Nanobody variants against a Methylococcaceae globin

The surface this nanobody covers on its target, a globin from Methylococcaceae, is mostly helical. It presents small and nonpolar side chains, including alanine, threonine, methionine and valine, together with acidic and basic ones. All structures and outcomes here come from a structural model, so they are plausible predictions that no experiment has checked.

Target sequence: MNQFNDSFERCINDPLFLDQFYEVFLSSSDEISGMFTDTDMGTQKAMLMTSLVYMSRAHKGSLASIAEKHNKHNLNINPYLYALWLDSLIAAAKSIDPLFDDMTERLWRETLQQGIDFMVSQYD

Starting nanobody sequence: QLQLVESGGGLVQAGGSMRLSCAASGSISDNNYGWHRQAPGKQRELVAAILEKYTLYDDSVKGRFTISRDNTKNTVYLQMNSLKVEDTAVYYCARLAASPGEKDYWGQGTQVTVSS

Computed backbone of the complex, before any changes:
Amino acid sequence: MNQFNDSFERCINDPLFLDQFYEVFLSSSDEISGMFTDTDMGTQKAMLMTSLVYMSRAHKGSLASIAEKHNKHNLNINPYLYALWLDSLIAAAKSIDPLFDDMTERLWRETLQQGIDFMVSQYD
Amino acid sequence: QLQLVESGGGLVQAGGSMRLSCAASGSISDNNYGWHRQAPGKQRELVAAILEKYTLYDDSVKGRFTISRDNTKNTVYLQMNSLKVEDTAVYYCARLAASPGEKDYWGQGTQVTVSS
Repeated sequence: MNQFNDSFERCINDPLFLDQFYEVFLSSSDEISGMFTDTDMGTQKAMLMTSLVYMSRAHKGSLASIAEKHNKHNLNINPYLYALWLDSLIAAAKSIDPLFDDMTERLWRETLQQGIDFMVSQYD
Repeated sequence: QLQLVESGGGLVQAGGSMRLSCAASGSISDNNYGWHRQAPGKQRELVAAILEKYTLYDDSVKGRFTISRDNTKNTVYLQMNSLKVEDTAVYYCARLAASPGEKDYWGQGTQVTVSS
């Protein structure tokens, strides 16, 4: 967990990290890029930052609030989109964090998947 | 009820500096606060956001603007340096909902006018 926290801090504090994520994510499928046409990307980056911070802390109350917001704005993320989302985050983290190794990737995936699973459970 | 009151706007020459303040009626710890701006005829856009120690900036203001907060004064700040005419807008302080059933909170806005 300390290795995850250190990697997370290196990434979230790098000004290019969220930009790198969206570059990868929006290019990963035409469906995704179409969802963000005419979107204020500044607001999307702020929402992403918030989601990542809450997932890194397993803060379920705040994640439930984010899930409610996604539902209201037709941003329901199906399992396929979450997989692309997570892969895009890992790709961005690899490009930003010079210490990103196989153990770090496993910790990122485990930590974020727990948050994703919780948020998905709130859509019902 | 949480209230947000912006202050510090006004007229400034290009290249100048200005500091906006956003006074909250309650604690600002652990909440996401942001500054947004809306120029005439344009959509409101995020300028900067702060959650705890983490900050985020729009590319157009990176290196020129700094968001900060003072939890003891329940106040969020936006320091604006090297101001450009294109920074002219109404600036709004906002707090995003952090709990189920809560809504986003917005201030009334403060006008910033940058003259050439």

Residues are numbered sequentially along each chain, without an antibody numbering scheme. CDR1, CDR2 and CDR3 are the binder's variable loops, which its framework supports. Each variant is made from, and compared with, the working design, meaning the best one so far.

1. What happens when the binder takes Y54D in CDR2 and S99Q in CDR3?
Prediction: The variant is a far poorer predicted binder, and the starting design stays. Binder Y54 hydrogen-bonds to target E9 and lies against E9, I12, M49 and V53, while binder S99 has no steady partner. The variant cannot be placed reliably on the target. Trading an aromatic ring for a short acid beside target E9 is a likely cause, although the two changes are not separated.

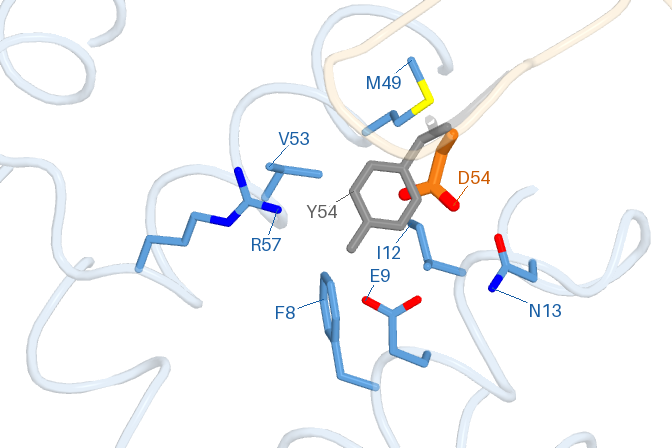
Y54D is laid onto the earlier design's pose near target E9, I12, M49 and V53, with the old side chain gray, the new one orange and target residues blue. Each close-up shows one of several predicted models, with close polar atoms joined by dashes; the text goes by what most predictions agree on, which may be fewer bonds.

2. How does G101A, in CDR3, affect the binder?
Prediction: It is expected to enhance affinity, and it enters the working design. The glycine makes no lasting contact, whereas the alanine rests against target K69, H70 and H73. Binder A98 also gains contact with target I66. The added methyl group probably supplies packing surface while making the loop less flexible.

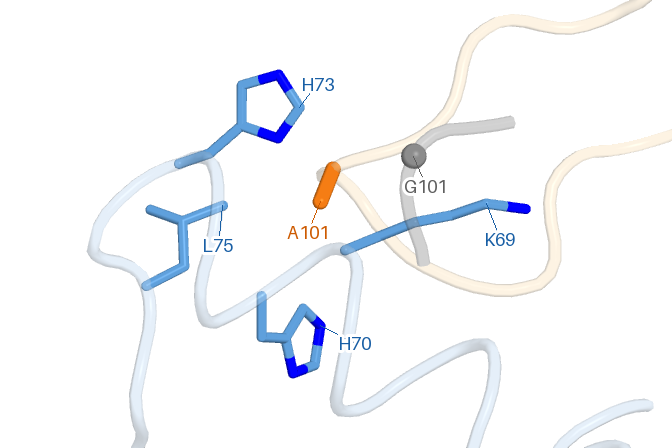
G101A is shown with target K69, H70 and H73, the old binder laid onto the new pose.

3. What follows from pairing N31K in CDR1 with D104I in CDR3?
Prediction: The pair is predicted to be helpful, and both changes are carried forward. Binder position 31 only grazes target Y54, as either asparagine or lysine. Binder D104 has no steady contact, and I104 just brushes target T43. Together the changes make the binder more positive, but these faint contacts do not explain the gain or show which change supplies it.

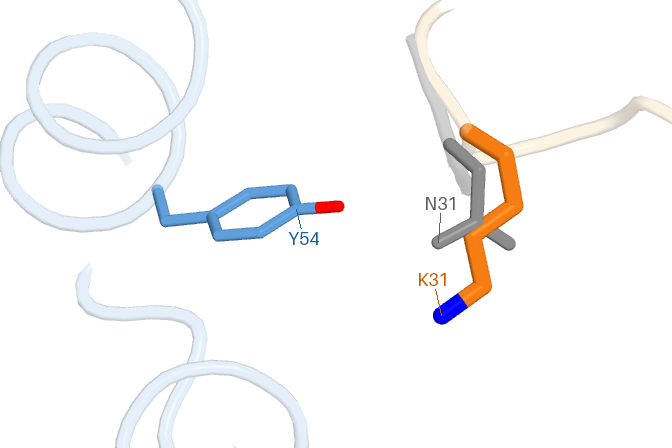
N31K is shown beside target Y54.

4. What if the CDR2 neighbours change together, as K53Y and Y54R?
Prediction: This is predicted to weaken binding greatly, and neither change is kept. In the working design, binder K53 forms a salt bridge with target E9, and binder Y54 hydrogen-bonds to that acid while covering target I12 and V53. No dependable pose emerges for the variant. The loop still holds a tyrosine and a positive charge, which suggests that their exact placement matters.

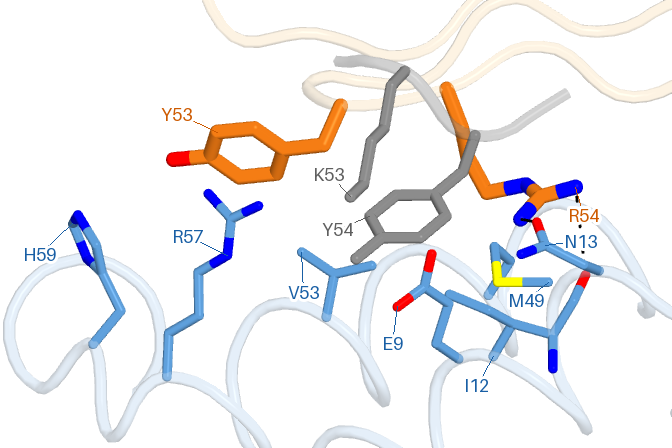
K53Y and Y54R appear with target E9, I12, V53 and R57.

5. Do N32V in CDR1 and L56I in CDR2 alter the picture?
Prediction: The variant is about level by the score, so the working design stands. Binder V32 still touches target T50 but lacks the asparagine's hydrogen bonds to T50 and the backbone of A46. Binder I56 meets target K45, A46 and M49, as leucine does. Elsewhere, binder Y54 gains contact with target M49, and binder E102 loses its salt bridge to target K69. Either the lost bonds contribute little, or gains and losses cancel.

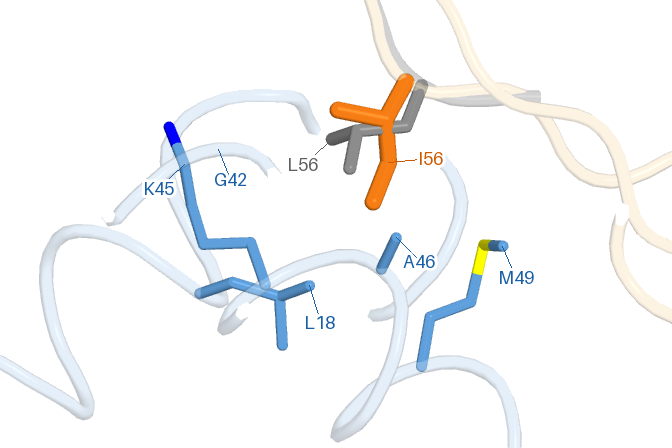
L56I is drawn with target K45, A46 and M49.

6. How does the binder fare with L56E in CDR2 and E102Y in CDR3?
Prediction: The changes are expected to reduce affinity sharply and are dropped. Binder L56 normally sits against target K45, A46 and M49, and binder E102 pairs with the charge of target K69. The variant's position on the target is uncertain. Putting a carboxylate into a largely nonpolar contact may be costly, and tyrosine cannot form the salt bridge, so either change could contribute.

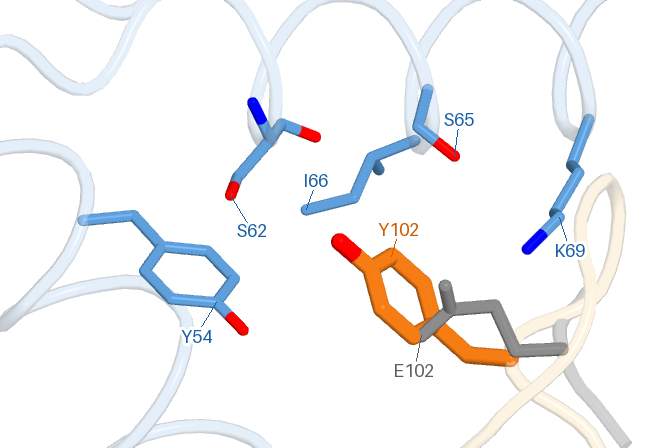
E102Y is laid onto the earlier design's pose near target S65, I66 and K69.

7. What comes of A49I in CDR2 together with A98I in CDR3?
Prediction: The result is far inferior by the score, and both alanines stay. Binder A49 scarcely reaches target A46, while binder A98 nestles against target T50, Y54 and I66. With the isoleucines, no convincing complex is found. Their branched side chains may need more room than one or both sites offer.

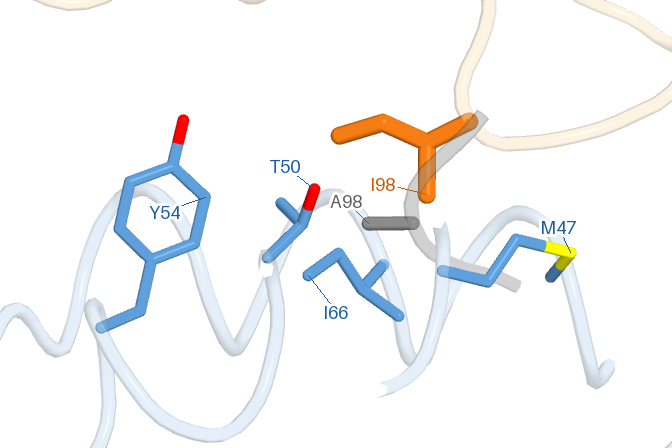
A98I is shown among target M47, T50, Y54 and I66.

8. What does K31A do in CDR1?
Prediction: It is predicted to be harmless but brings no gain, so K31 remains. Alanine, like lysine, makes only glancing contact with target Y54. The lysine's length and charge therefore seem unnecessary, which hints, without proving, that D104I matters more in variant 3.

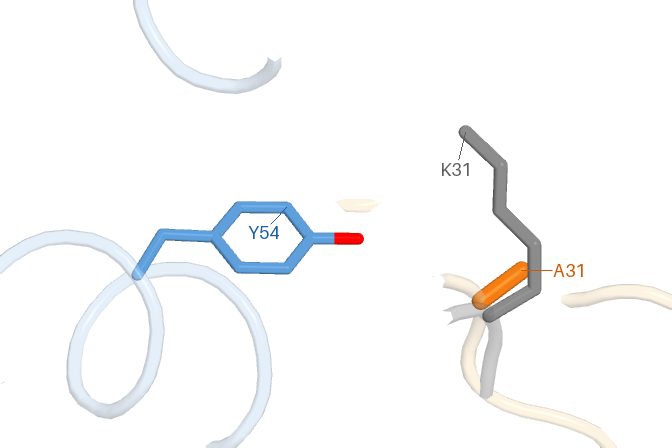
K31A appears next to target Y54.

9. How does CDR1 respond to N32P?
Prediction: The variant is a better predicted binder and becomes the working design. Proline keeps the contact with target T50 while giving up the hydrogen bonds to T50 and the A46 backbone. Binder L51 also gains contact with target Y54. Valine loses the same bonds in variant 5 without an overall gain, so the benefit may come from proline's ring holding the loop in a suitable shape.

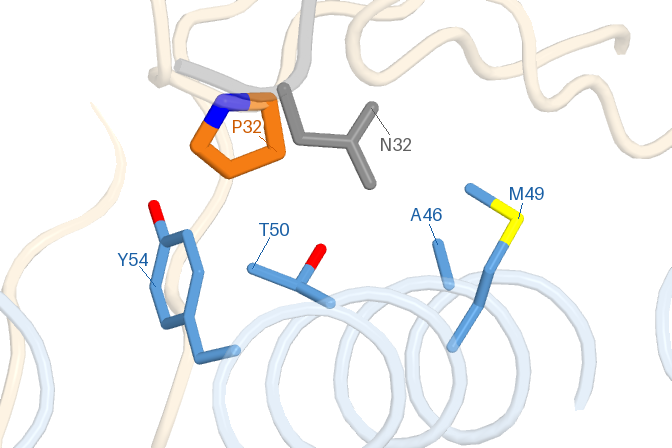
N32P is drawn with target A46, M49, T50 and Y54.

10. What is the effect of L51I in CDR2?
Prediction: Expected affinity is essentially unchanged, and leucine is retained. Binder L51 lies across target T50, V53 and Y54, whereas isoleucine covers target M49, T50 and V53. Binder E52 picks up contact with target V53, and binder L56 with target M49. This stretch of helix appears to accept either hydrophobic shape.

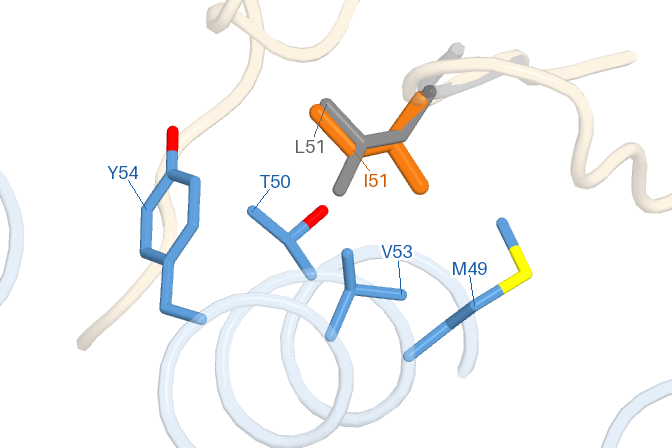
L51I is shown with target M49, T50, V53 and Y54.

11. What happens with Y54H in CDR2 and A98F in CDR3?
Prediction: The combination is predicted to be very harmful and is set aside. Binder Y54 hydrogen-bonds to target E9 and R57 and presses against E9, I12 and V53, of which histidine keeps only the V53 contact. Binder F98 retains alanine's contacts with target T50, Y54 and I66 and adds S51. The lost tyrosine interactions could explain the drop, though crowding by phenylalanine may share the blame. Touching more residues need not mean fitting better.

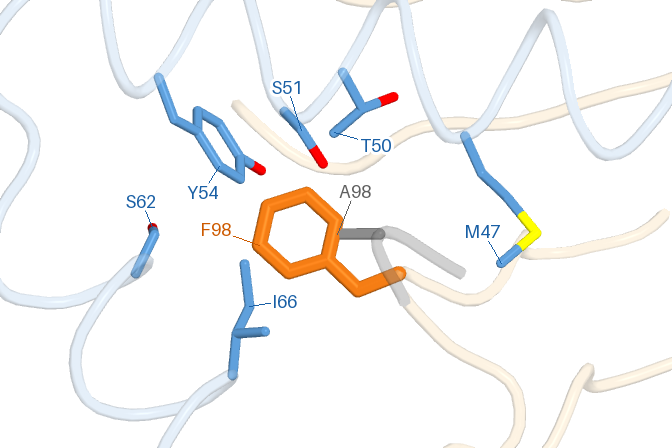
A98F appears among target T50, S51, Y54 and I66.

12. What does the CDR2 change K53Y do alone?
Prediction: It is predicted to weaken binding, so lysine stays. The salt bridge to target E9 becomes a hydrogen bond from an uncharged side chain, which probably complements the acid less well. The loss is smaller than in variant 4, suggesting that Y54R adds damage there, although the working design has since changed.

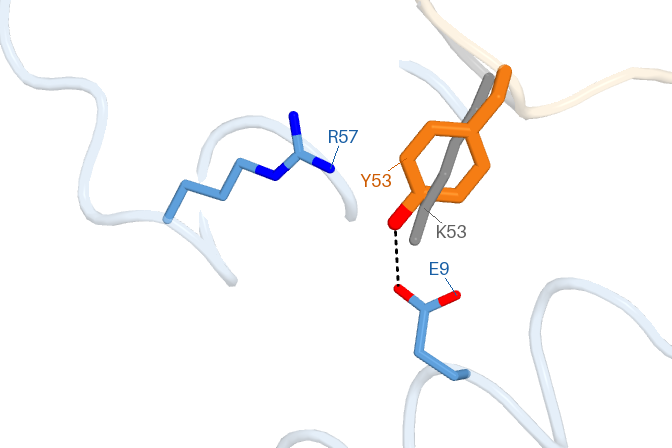
K53Y is drawn with target E9 and R57.

13. How does A49V, in CDR2, compare with the working design?
Prediction: It is inferior by the score and is not adopted. Alanine only skims target A46 and M49, and valine makes fuller contact with both. However, binder framework residue H36 loses its hydrogen bond to target T43, and binder P100 loses contact with target M47. The extra bulk may nudge the binder out of position, a reading that also fits the isoleucine in variant 7.

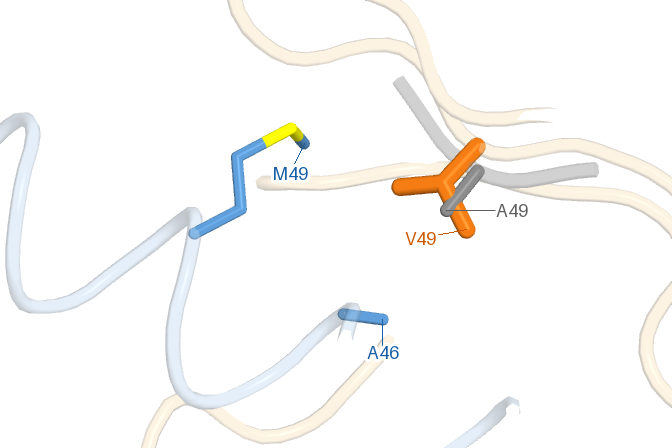
A49V is shown beside target A46 and M49.

14. What if E102Q removes a negative charge from CDR3?
Prediction: The change is predicted to be neutral, and the working design keeps E102. Glutamine still leans on target K69 but forms no salt bridge, while binder D30 gains a hydrogen bond to target H59. The new bond may compensate, or this ion pair may be worth little, as its loss in variant 5 also suggests.

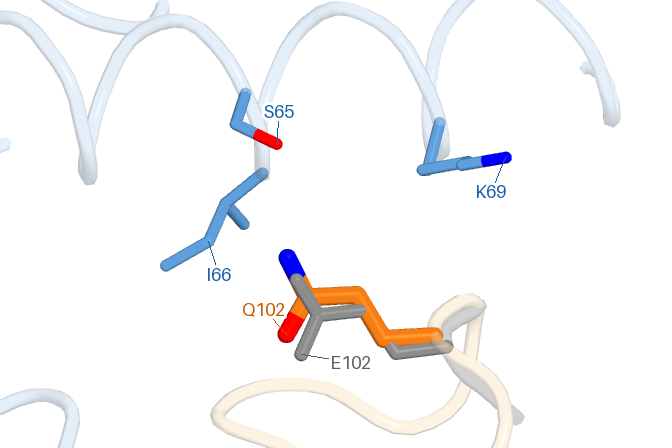
E102Q appears with target S65, I66 and K69.

15. Does P100K in CDR3 make a difference?
Prediction: Modelled binding stays about the same, and proline is kept. Both side chains rest on target M47. Lysine has a long hydrocarbon stem below its charged tip, which can plausibly stand in for the nonpolar proline ring.

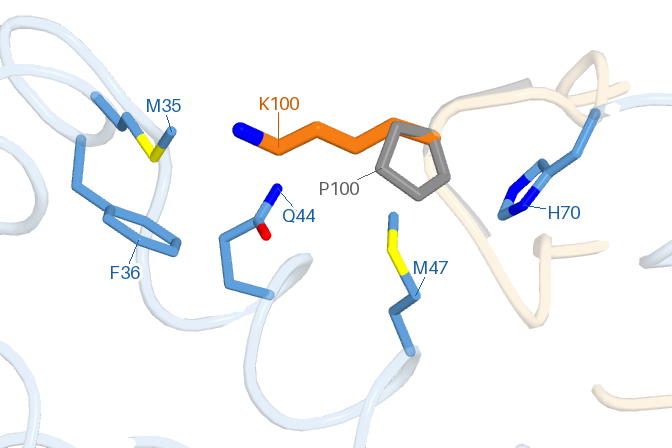
P100K is drawn with target M35, F36, Q44, M47 and H70.

16. What results from Y54Q as a single change in CDR2?
Prediction: It is expected to reduce affinity, and tyrosine remains. Glutamine touches target I12 and M49, but loses the hydrogen bonds to target E9 and R57 and the packing against E9 and V53. This variant isolates binder position 54. Tyrosine probably suits it because a broad ring and a hydroxyl can serve the nonpolar and charged parts of the site at once.

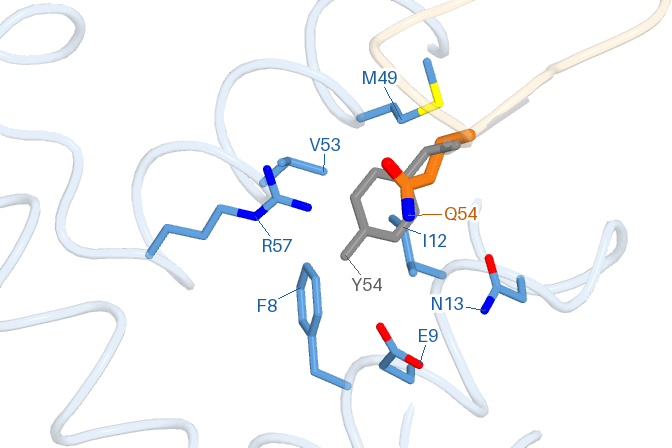
Y54Q is shown among target E9, I12, M49, V53 and R57.

17. How does shortening a CDR2 acid through E52D play out?
Prediction: The variant is neither a better nor a poorer predicted binder, so E52 stays. Glutamate forms a salt bridge with target R57, while the shorter aspartate has no consistent partner. The bridge seems to add little, perhaps because pairing the charges barely repays the cost of drawing them away from water.

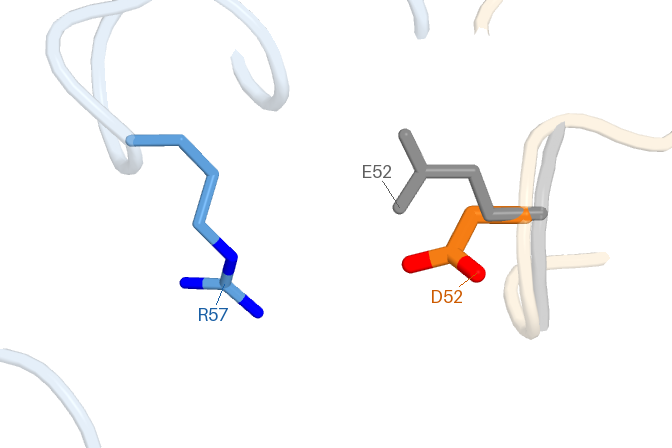
E52D appears beside target R57.

18. What about P100A in CDR3?
Prediction: It is predicted to be harmless, with no advantage that would displace proline. Alanine has only a light touch on target M47, where proline packs more fully, and binder A98 gains contact with target S51. Taken with variant 15, this suggests that binder position 100 tolerates quite different side chains.

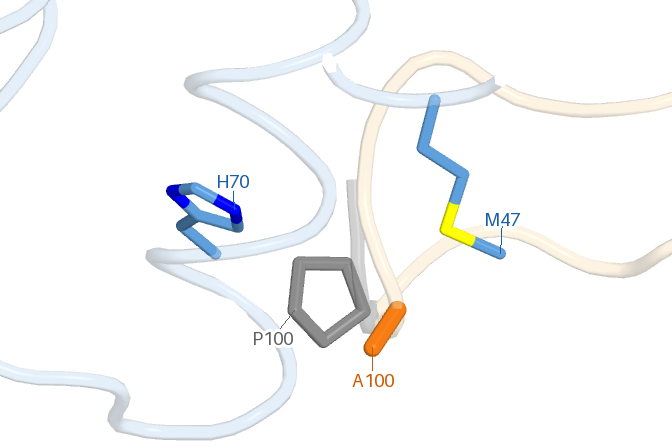
P100A is drawn with target M47 and H70.

19. What happens when L51D in CDR2 accompanies I104Y in CDR3?
Prediction: The pair is predicted to weaken binding severely and is not carried forward. Binder L51 covers target T50, V53 and Y54, while binder I104 hardly meets target T43. The variant has no trustworthy bound arrangement. A charge on the patch that accepts both leucine and isoleucine is a likely cause, but an effect of the larger side chain at binder position 104 cannot be excluded.

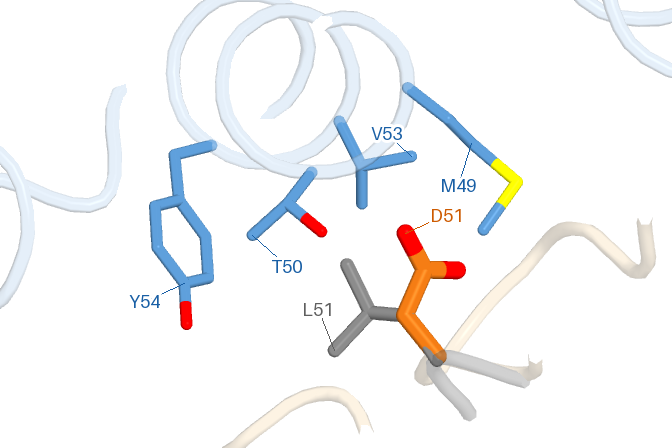
L51D is laid onto the earlier design's pose near target M49, T50, V53 and Y54.

The best design overall is variant 9, which carries N31K, N32P, G101A and D104I. It is a far better predicted binder than the starting design, and its interface is modelled with confidence.

Final nanobody sequence: QLQLVESGGGLVQAGGSMRLSCAASGSISDKPYGWHRQAPGKQRELVAAILEKYTLYDDSVKGRFTISRDNTKNTVYLQMNSLKVEDTAVYYCARLAASPAEKIYWGQGTQVTVSS

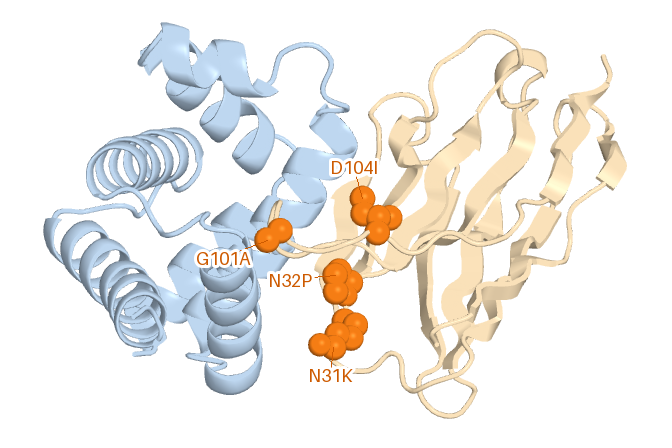
The whole final complex shows the target in pale blue and the binder in pale orange, with side chains that differ from the start as orange spheres.

What does this target want from a binder? In CDR2, the predictions favor tyrosine at binder position 54, spanning target I12 and V53 and hydrogen-bonding to E9 and R57, with a positive lysine at binder position 53 facing target E9. They also favor leucine or isoleucine at binder positions 51 and 56, along the helix that includes target K45 through Y54.

In the other loops, the predictions favor compact residues: proline at binder position 32 against target T50, and alanine at binder position 101 against target K69 and H70. Binder A98, which meets target T50, Y54 and I66, seems best left small, although it is only ever changed alongside another residue. Binder K31 and I104 help as a pair, for reasons their contacts leave open.

There appears to be latitude at binder positions 31, 52, 100 and 102, and the salt bridges to target R57 and K69 seem less valuable than the one to E9. The predictions argue against replacing binder K53 or Y54 and against enlarging binder A49. With less certainty, since the evidence comes from paired changes, they also argue against placing acids at binder positions 51 and 56.